The site on this toxin, a RelE/ParE family protein of a type II toxin-antitoxin system from Pseudomonadota, poses a problem of mixed chemistry. Its largely helical surface sets leucine, phenylalanine, valine and alanine among acidic and basic side chains. A binder has to cover the nonpolar groups without stranding a charge away from water or a partner. All structures and binding effects described here are predicted by computation, and none has been measured in the laboratory.

Target sequence: MPRVDLTHDADDDLEKIFDHLARFDAKNAAAKVREIHRELSVLAQSPMIGRPLSGDIRELLIGKRPHGYTARYRYTRGGIVLILSIRSQRQG

Starting design, a 72-residue minibinder: MLEELKKLKEVLEKKEPKTLEEYNEAVKEANFKNKEVLRALYYAVFGGENLPMSLAVKMQIRILEEKIKELE

Structure prediction before any mutation:
């Protein structure tokens, strides 16, 4: 059963998302981070749910536009789900 | 209440708890009594998600900082 791991860059992305949102409301920021993490955990059961981008890289949409996030991850069949980056959809 | 918040923030920053047990020890060391605030901090860590403890503690410290500023 695949495990979902975050790279250092992806962990950093989550911290940056929290820091940005916490400027307005730290409780709301924490809730959003928990939501993002919960959505990433779904990949343990459904690692191919994200749309293919290139090679083993896939993209999972989290939340609704334009306030959602996009997670890019690598998955090789029988391997680990490795979260590479998490970006606000506003970042482009 | 302000002094309790400052003490808890200080202890969390110092101990950098890595497990739930270490987190609970930090709360006891800080002698934190405010159940409403403590429940909110627990929710940030254990609101149905298995967040990395370091991120959960960072989030709690930031919530504490925000509350401290409101009371000052």
């Amino acid at each position: 059963m695949p495990r979902v791991d975050l790279t250092h860059d992806a962990d950093d992305d989550l911290e940056k998302i929290f820091d940005h949102l916490a400027r307005f409301d730290a409780k709301n920021a924490a809730a959003k981070v928990r939501e993002i993490h919960r959505e990433l955990s779904v990949l343990a059961q459904s690692p191919m749910i994200g749309r293919p981008l290139s090679g083993d890289i896939r993209e999972l949409l989290i939340g609704k536009r334009p306030h959602g996030y996009t997670a890019r991850y690598r998955y090789t069949r029988g391997g680990i789900v490795l979260i590479l980056s998490i970006r606000s959809q506003r970042q482009g | 209440m302000l002094e309790e918040l400052k003490k808890l923030k200080e202890v969390l920053e110092k101990k950098e708890p890595k497990t739930l047990e270490e987190y609970n020890e930090a709360v006891k060391e800080a002698n934190f009594k405010n159940k409403e605030v403590l429940r909110a901090l627990y929710y940030a860590v254990f609101g149905g998600e298995n967040l990395p403890m370091s991120l959960a503690v960072k989030m709690q410290i930031r919530i504490l900082e925000e509350k401290i500023k409101e009371l000052e």

The binder meets the target mainly through its fourth helix and the loop before it. Each design is made from the current lead, initially the starting sequence, and compared with it. All changes are to the binder.

L55A+M59F+R62Y is predicted to diminish binding. In the lead, these helix 4 residues cover the target's nonpolar patch: L55 touches L14, M59 lies against F18, A30 and V33, and R62 rests on F18 and A22 while hydrogen-bonding to the A22 backbone. The variant has no reliable binding pose. Alanine may fall short and the two rings may fit poorly, but their effects cannot be separated.

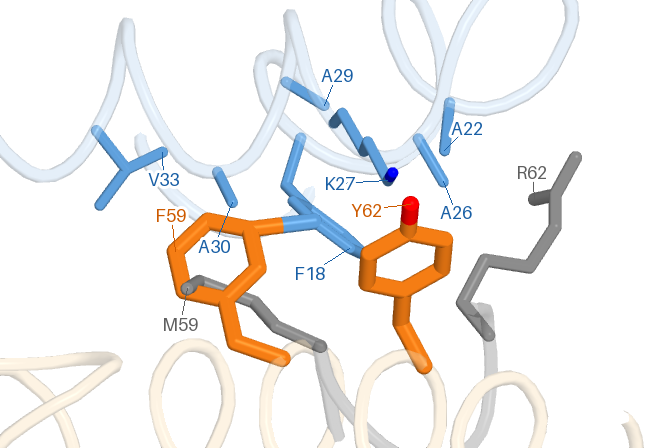
M59F and R62Y near target F18, A22, A30 and V33, with old side chains gray, new ones orange and target residues blue. Each close-up shows one of several predicted models, with close polar atoms joined by dashes; some don't hold up in repeat predictions, and the text doesn't count them.

Y43T+L51Q+M59I ranks lower, and its placement on the target is uncertain. Binder Y43, in helix 3, only grazes target R34, while L51 in the loop leans on target H37. Glutamine makes that contact polar, and branched isoleucine may not follow methionine's path among target F18, A30 and V33.

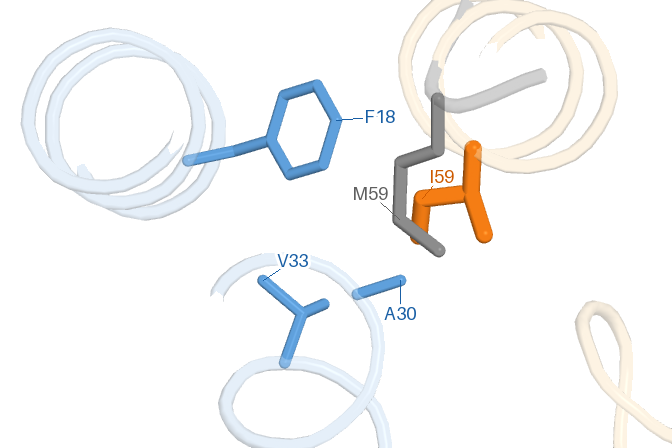
M59I beside target F18, A30 and V33.

With L51V+M59K+E66S, the binder is predicted to bind more weakly and adopts no dependable pose. Valine shortens the reach toward target H37, and lysine brings a charge to the nonpolar patch. Serine relieves the like-charge pairing of binder E66 with target D25, but may be too short to keep the hydrogen bond to the target's A26 backbone.

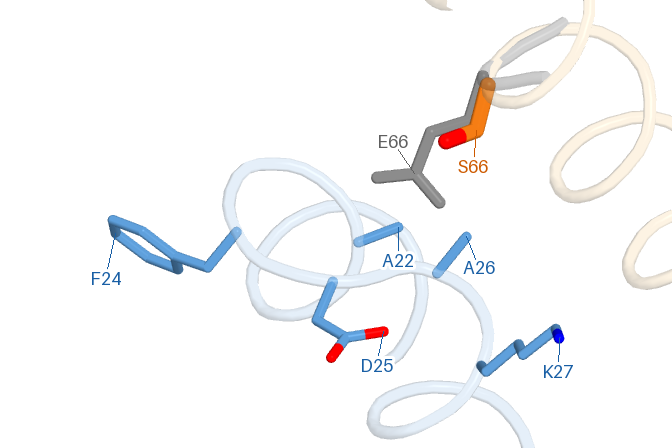
E66S, overlaid on the earlier pose, near target D25 and A26.

E16K+K69E ranks about level with the lead and is not retained. Neither position, one in a loop and one late in helix 4, touches the target consistently before or after. Binder E49 gains a hydrogen bond to target H37, without evident benefit.

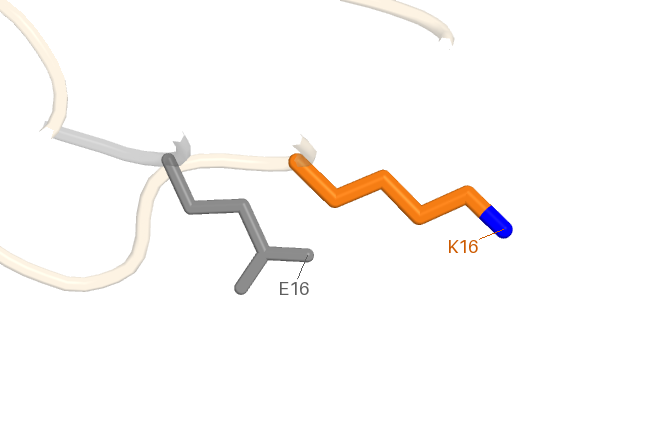
E16K, with no target residue close enough to draw.

E49Y+K58E+R62W underperforms in silico, leaving the binding geometry unresolved. The lead forms salt bridges from its E49 to target R38 and from its K58 to target E15 and D19. Tyrosine removes the first pairing, and glutamate would face two acids with a third. Tryptophan also replaces the arginine that bonds to the target's A22 backbone.

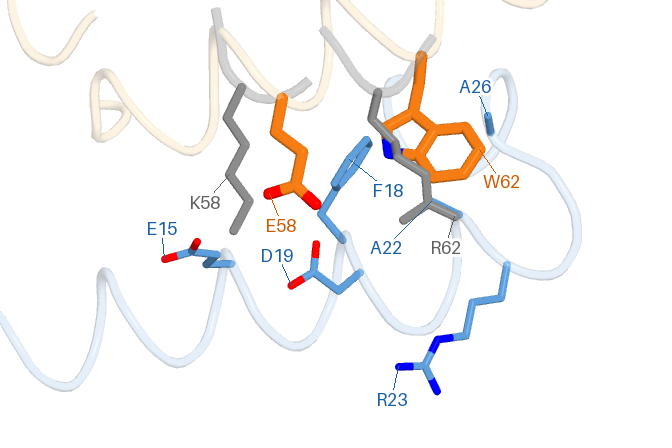
R62W and K58E near target E15, F18, D19 and A22.

L51F+L55F+K58R is expected to reduce affinity, although each change preserves chemical class. No trustworthy pose emerges. The rings may be too bulky where the leucines meet target H37 and L14, or arginine may pair with target E15 and D19 at a less suitable angle than lysine.

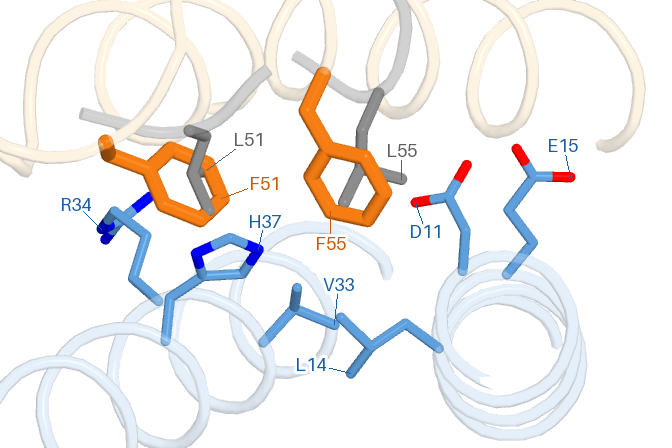
L55F and L51F near target L14, E15, R34 and H37.

A44W+L55G+E66I also ranks lower, with no well-defined complex. Tryptophan adds bulk where binder A44 just brushes target R34. Glycine removes the side chain covering target L14 and tends to loosen helices, while isoleucine cannot make a side-chain hydrogen bond to the target's A26 backbone.

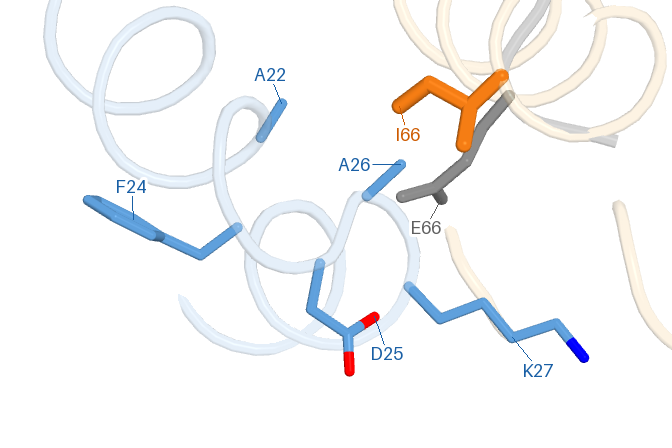
E66I, overlaid on the earlier pose, near target D25 and A26.

Weaker binding is predicted for A44V+N50V+I63E, whose pose is likewise uncertain. Binder A44 and N50 make only glancing contact with target R34 and H37. Binder I63 sits against target A26, where glutamate would plausibly pay for shedding water beside a methyl group.

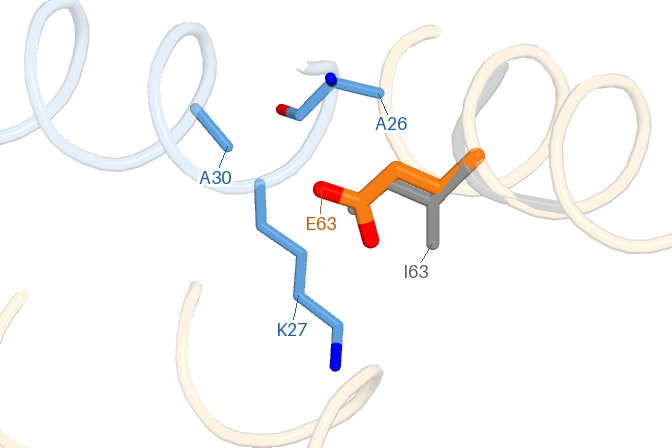
I63E, overlaid on the earlier pose, near target A26, K27 and A30.

E16K+S54K outperforms the starting design in silico and becomes the current lead. Neither the loop position nor position 54 in helix 4 has a persistent target contact before or after, so contacts do not explain the gain. E16K has already appeared in a neutral pair, which hints at S54K or the added positive charge overall, but neither change is tested alone.

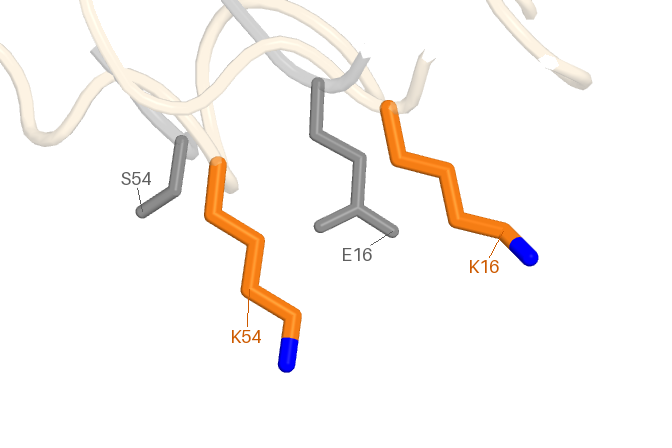
S54K and E16K, with no target residue close enough to draw.

V45K+M59F is predicted to diminish binding sharply, and no credible pose remains. Binder V45 in helix 3 scarcely reaches target R34, but lysine could bring like charges together. Phenylalanine again replaces methionine against target F18, A30 and V33, where a rigid ring may settle less well than a flexible chain.

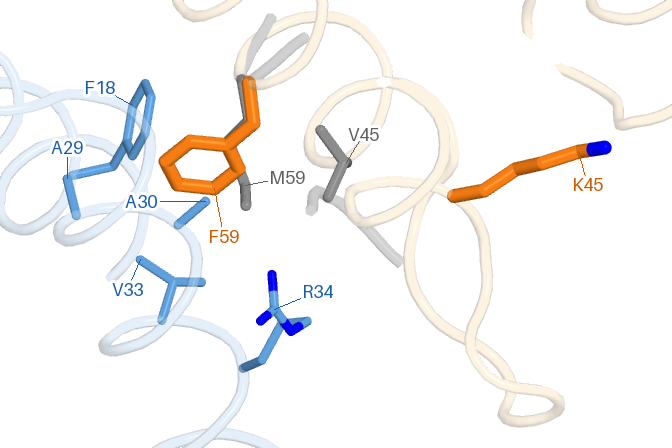
M59F and V45K, overlaid on the earlier pose, near target F18, A30, V33 and R34.

L55V+E66D underperforms in silico and cannot be placed with confidence. In the current lead, L55 touches target L14 and E15, while E66 lies against target D25 and A26 and bonds to the A26 backbone. Each replacement is one carbon shorter and less favorable in a helix. Aspartate may lose the hydrogen bond while keeping the repulsion.

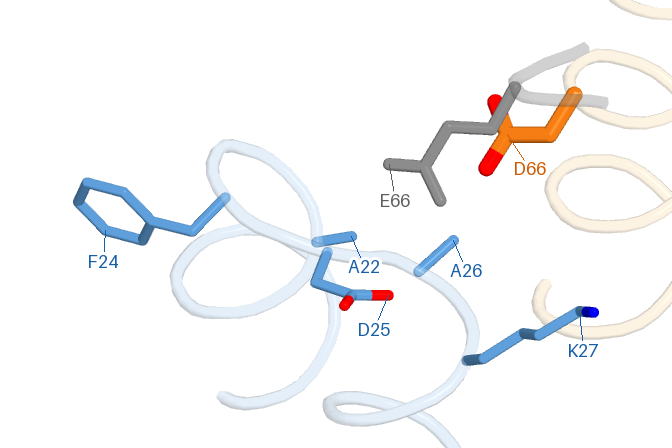
E66D near target D25, A26 and K27.

Y43W+E49K+K58E is expected to reduce affinity greatly, again without a settled pose. Tryptophan enlarges a marginal contact with target R34. The two charge reversals seem likelier causes, since they would put lysine opposite target R38 and glutamate opposite target E15 and D19, turning attraction into repulsion.

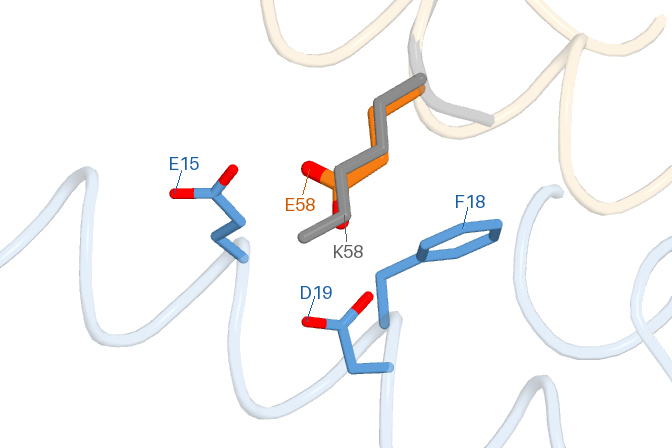
K58E beside target E15, F18 and D19.

F46L+M59K+I63F ranks far lower and yields no reliable complex. Binder F46 in helix 3 has only slight contact with target R34. Lysine at 59 resembles methionine in length but would carry a charge toward target F18, A30 and V33, and phenylalanine may crowd the place where binder I63 meets target A26 and K27.

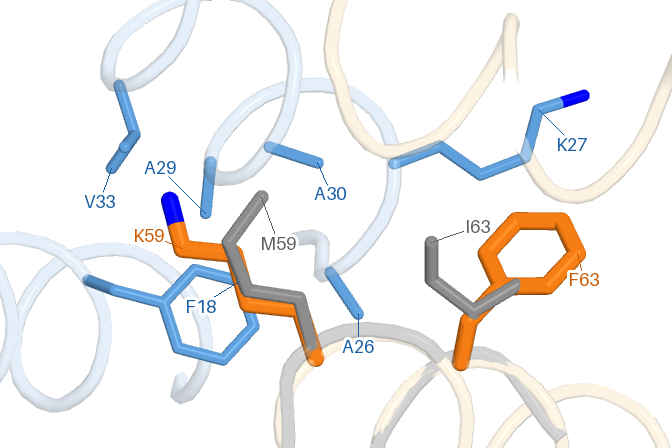
M59K and I63F, overlaid on the earlier pose, near target F18, A26, K27, A30 and V33.

Y42K+L51I+M53I is predicted to bind much more tightly and takes over as the current lead. Positions 42 in helix 3 and 53 in helix 4 make no lasting target contact in either form. In the loop, I51 keeps leucine's contact with target H37 and adds R34. Elsewhere, binder L55 and K58 now touch target F18, and K58 also lies against target D19.

The interface thus appears more closely seated. Isoleucine keeps leucine's size and nonpolar character in a different shape, which may suit this spot better than polar glutamine, smaller valine or larger phenylalanine. The credit nevertheless belongs to the three changes together.

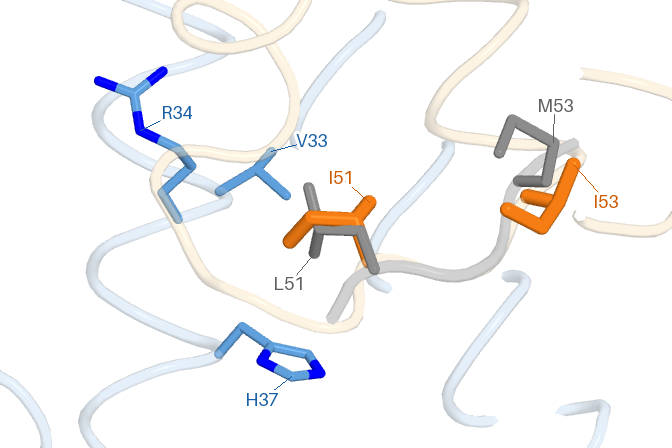
L51I and M53I near target V33, R34 and H37.

L20K+K28E+Y43R is expected to enhance affinity, and all three changes pass into the current lead. Positions 20 and 28 in helix 2 stay free of steady target contacts, and R43 skims target R34 much as tyrosine does. Binder L55 even loses its contact with target F18. The contacts offer no explanation, though an effect on the binder's own fold is possible.

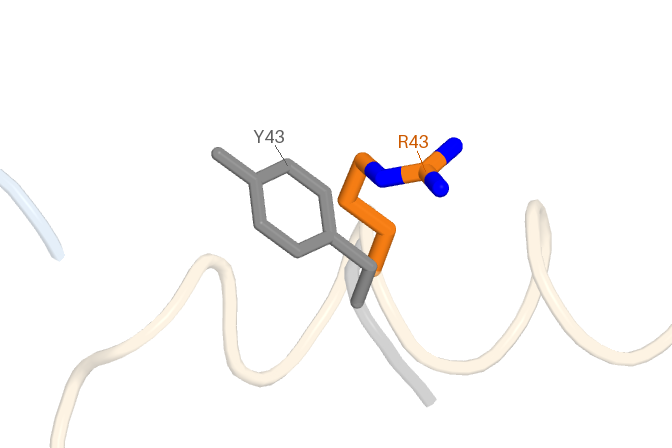
Y43R, with no target residue close enough to draw.

V45A+K58Q+I63N underperforms by a wide margin in silico, with no convincing pose. Alanine trims a faint contact with target R34. Glutamine cannot form lysine's salt bridges to target E15 and D19, and asparagine puts a polar amide where isoleucine covers target A26 and K27. Simply neutralizing position 58 may therefore be costly.

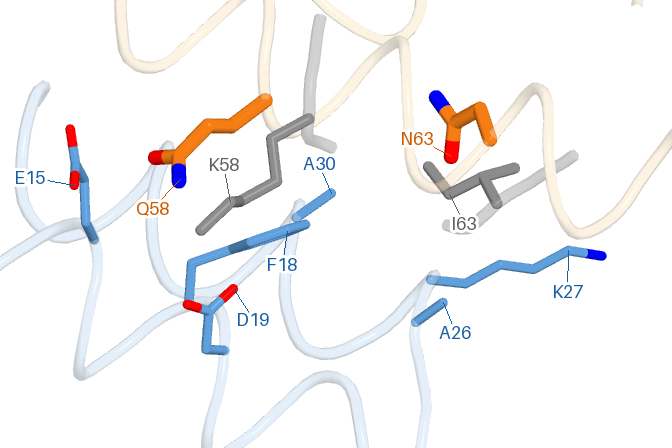
K58Q and I63N near target E15, F18, D19, A26 and K27.

V45I+F46Y+N50V is predicted to bind far more weakly, although it keeps a defined pose. Positions 45 and 46 still graze target R34, and V50 preserves asparagine's backbone hydrogen bond to target H37. The losses lie elsewhere: binder E49 no longer bonds to target H37, and binder L55 leaves target L14. Changes around the loop may shift how helix 4 is presented.

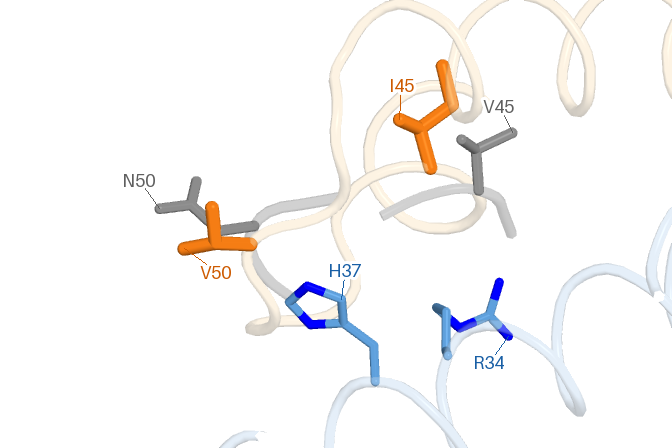
N50V and V45I near target R34 and H37.

The best design overall carries E16K+L20K+K28E+Y42K+Y43R+L51I+M53I+S54K. It ranks far higher than the starting design, and its interface is predicted with confidence.

Its sequence: MLEELKKLKEVLEKKKPKTKEEYNEAVEEANFKNKEVLRALKRAVFGGENIPIKLAVKMQIRILEEKIKELE

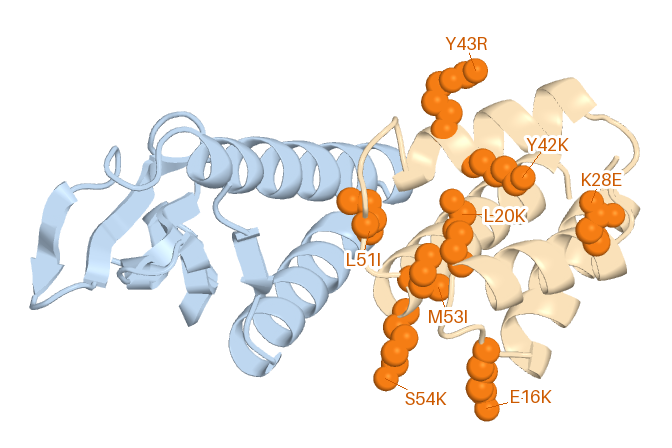
The whole final complex, with the target pale blue, the binder pale orange and side chains that differ from the start as orange spheres.

The predictions favor a binder whose helix 4 covers the target's nonpolar patch with aliphatic side chains: leucine at 55 for L14, flexible methionine at 59 for F18, A30 and V33, and isoleucine at 63 for A26 and K27. Long charged residues complete this face. Lysine at 58 pairs with target E15 and D19, arginine at 62 covers target F18 and bonds to the A22 backbone, and glutamate at 66 reaches the target's A26 backbone despite the nearby D25.

In the loop, they favor glutamate at 49 beside target H37 and R38, and isoleucine at 51 against target R34 and H37. Backbone hydrogen bonds from binder A44 to target R34 and from binder N50 to target H37 help hold this end.

They disfavor reversing the charges at 49 and 58, putting polar groups or rings at 59 and 63, and shortening the side chains at 55 and 66, although each of these lessons rests on combined changes. Every predicted gain leaves the main helix 4 contact residues intact and alters positions around or away from them, but even mild changes near the loop can accompany a large predicted loss.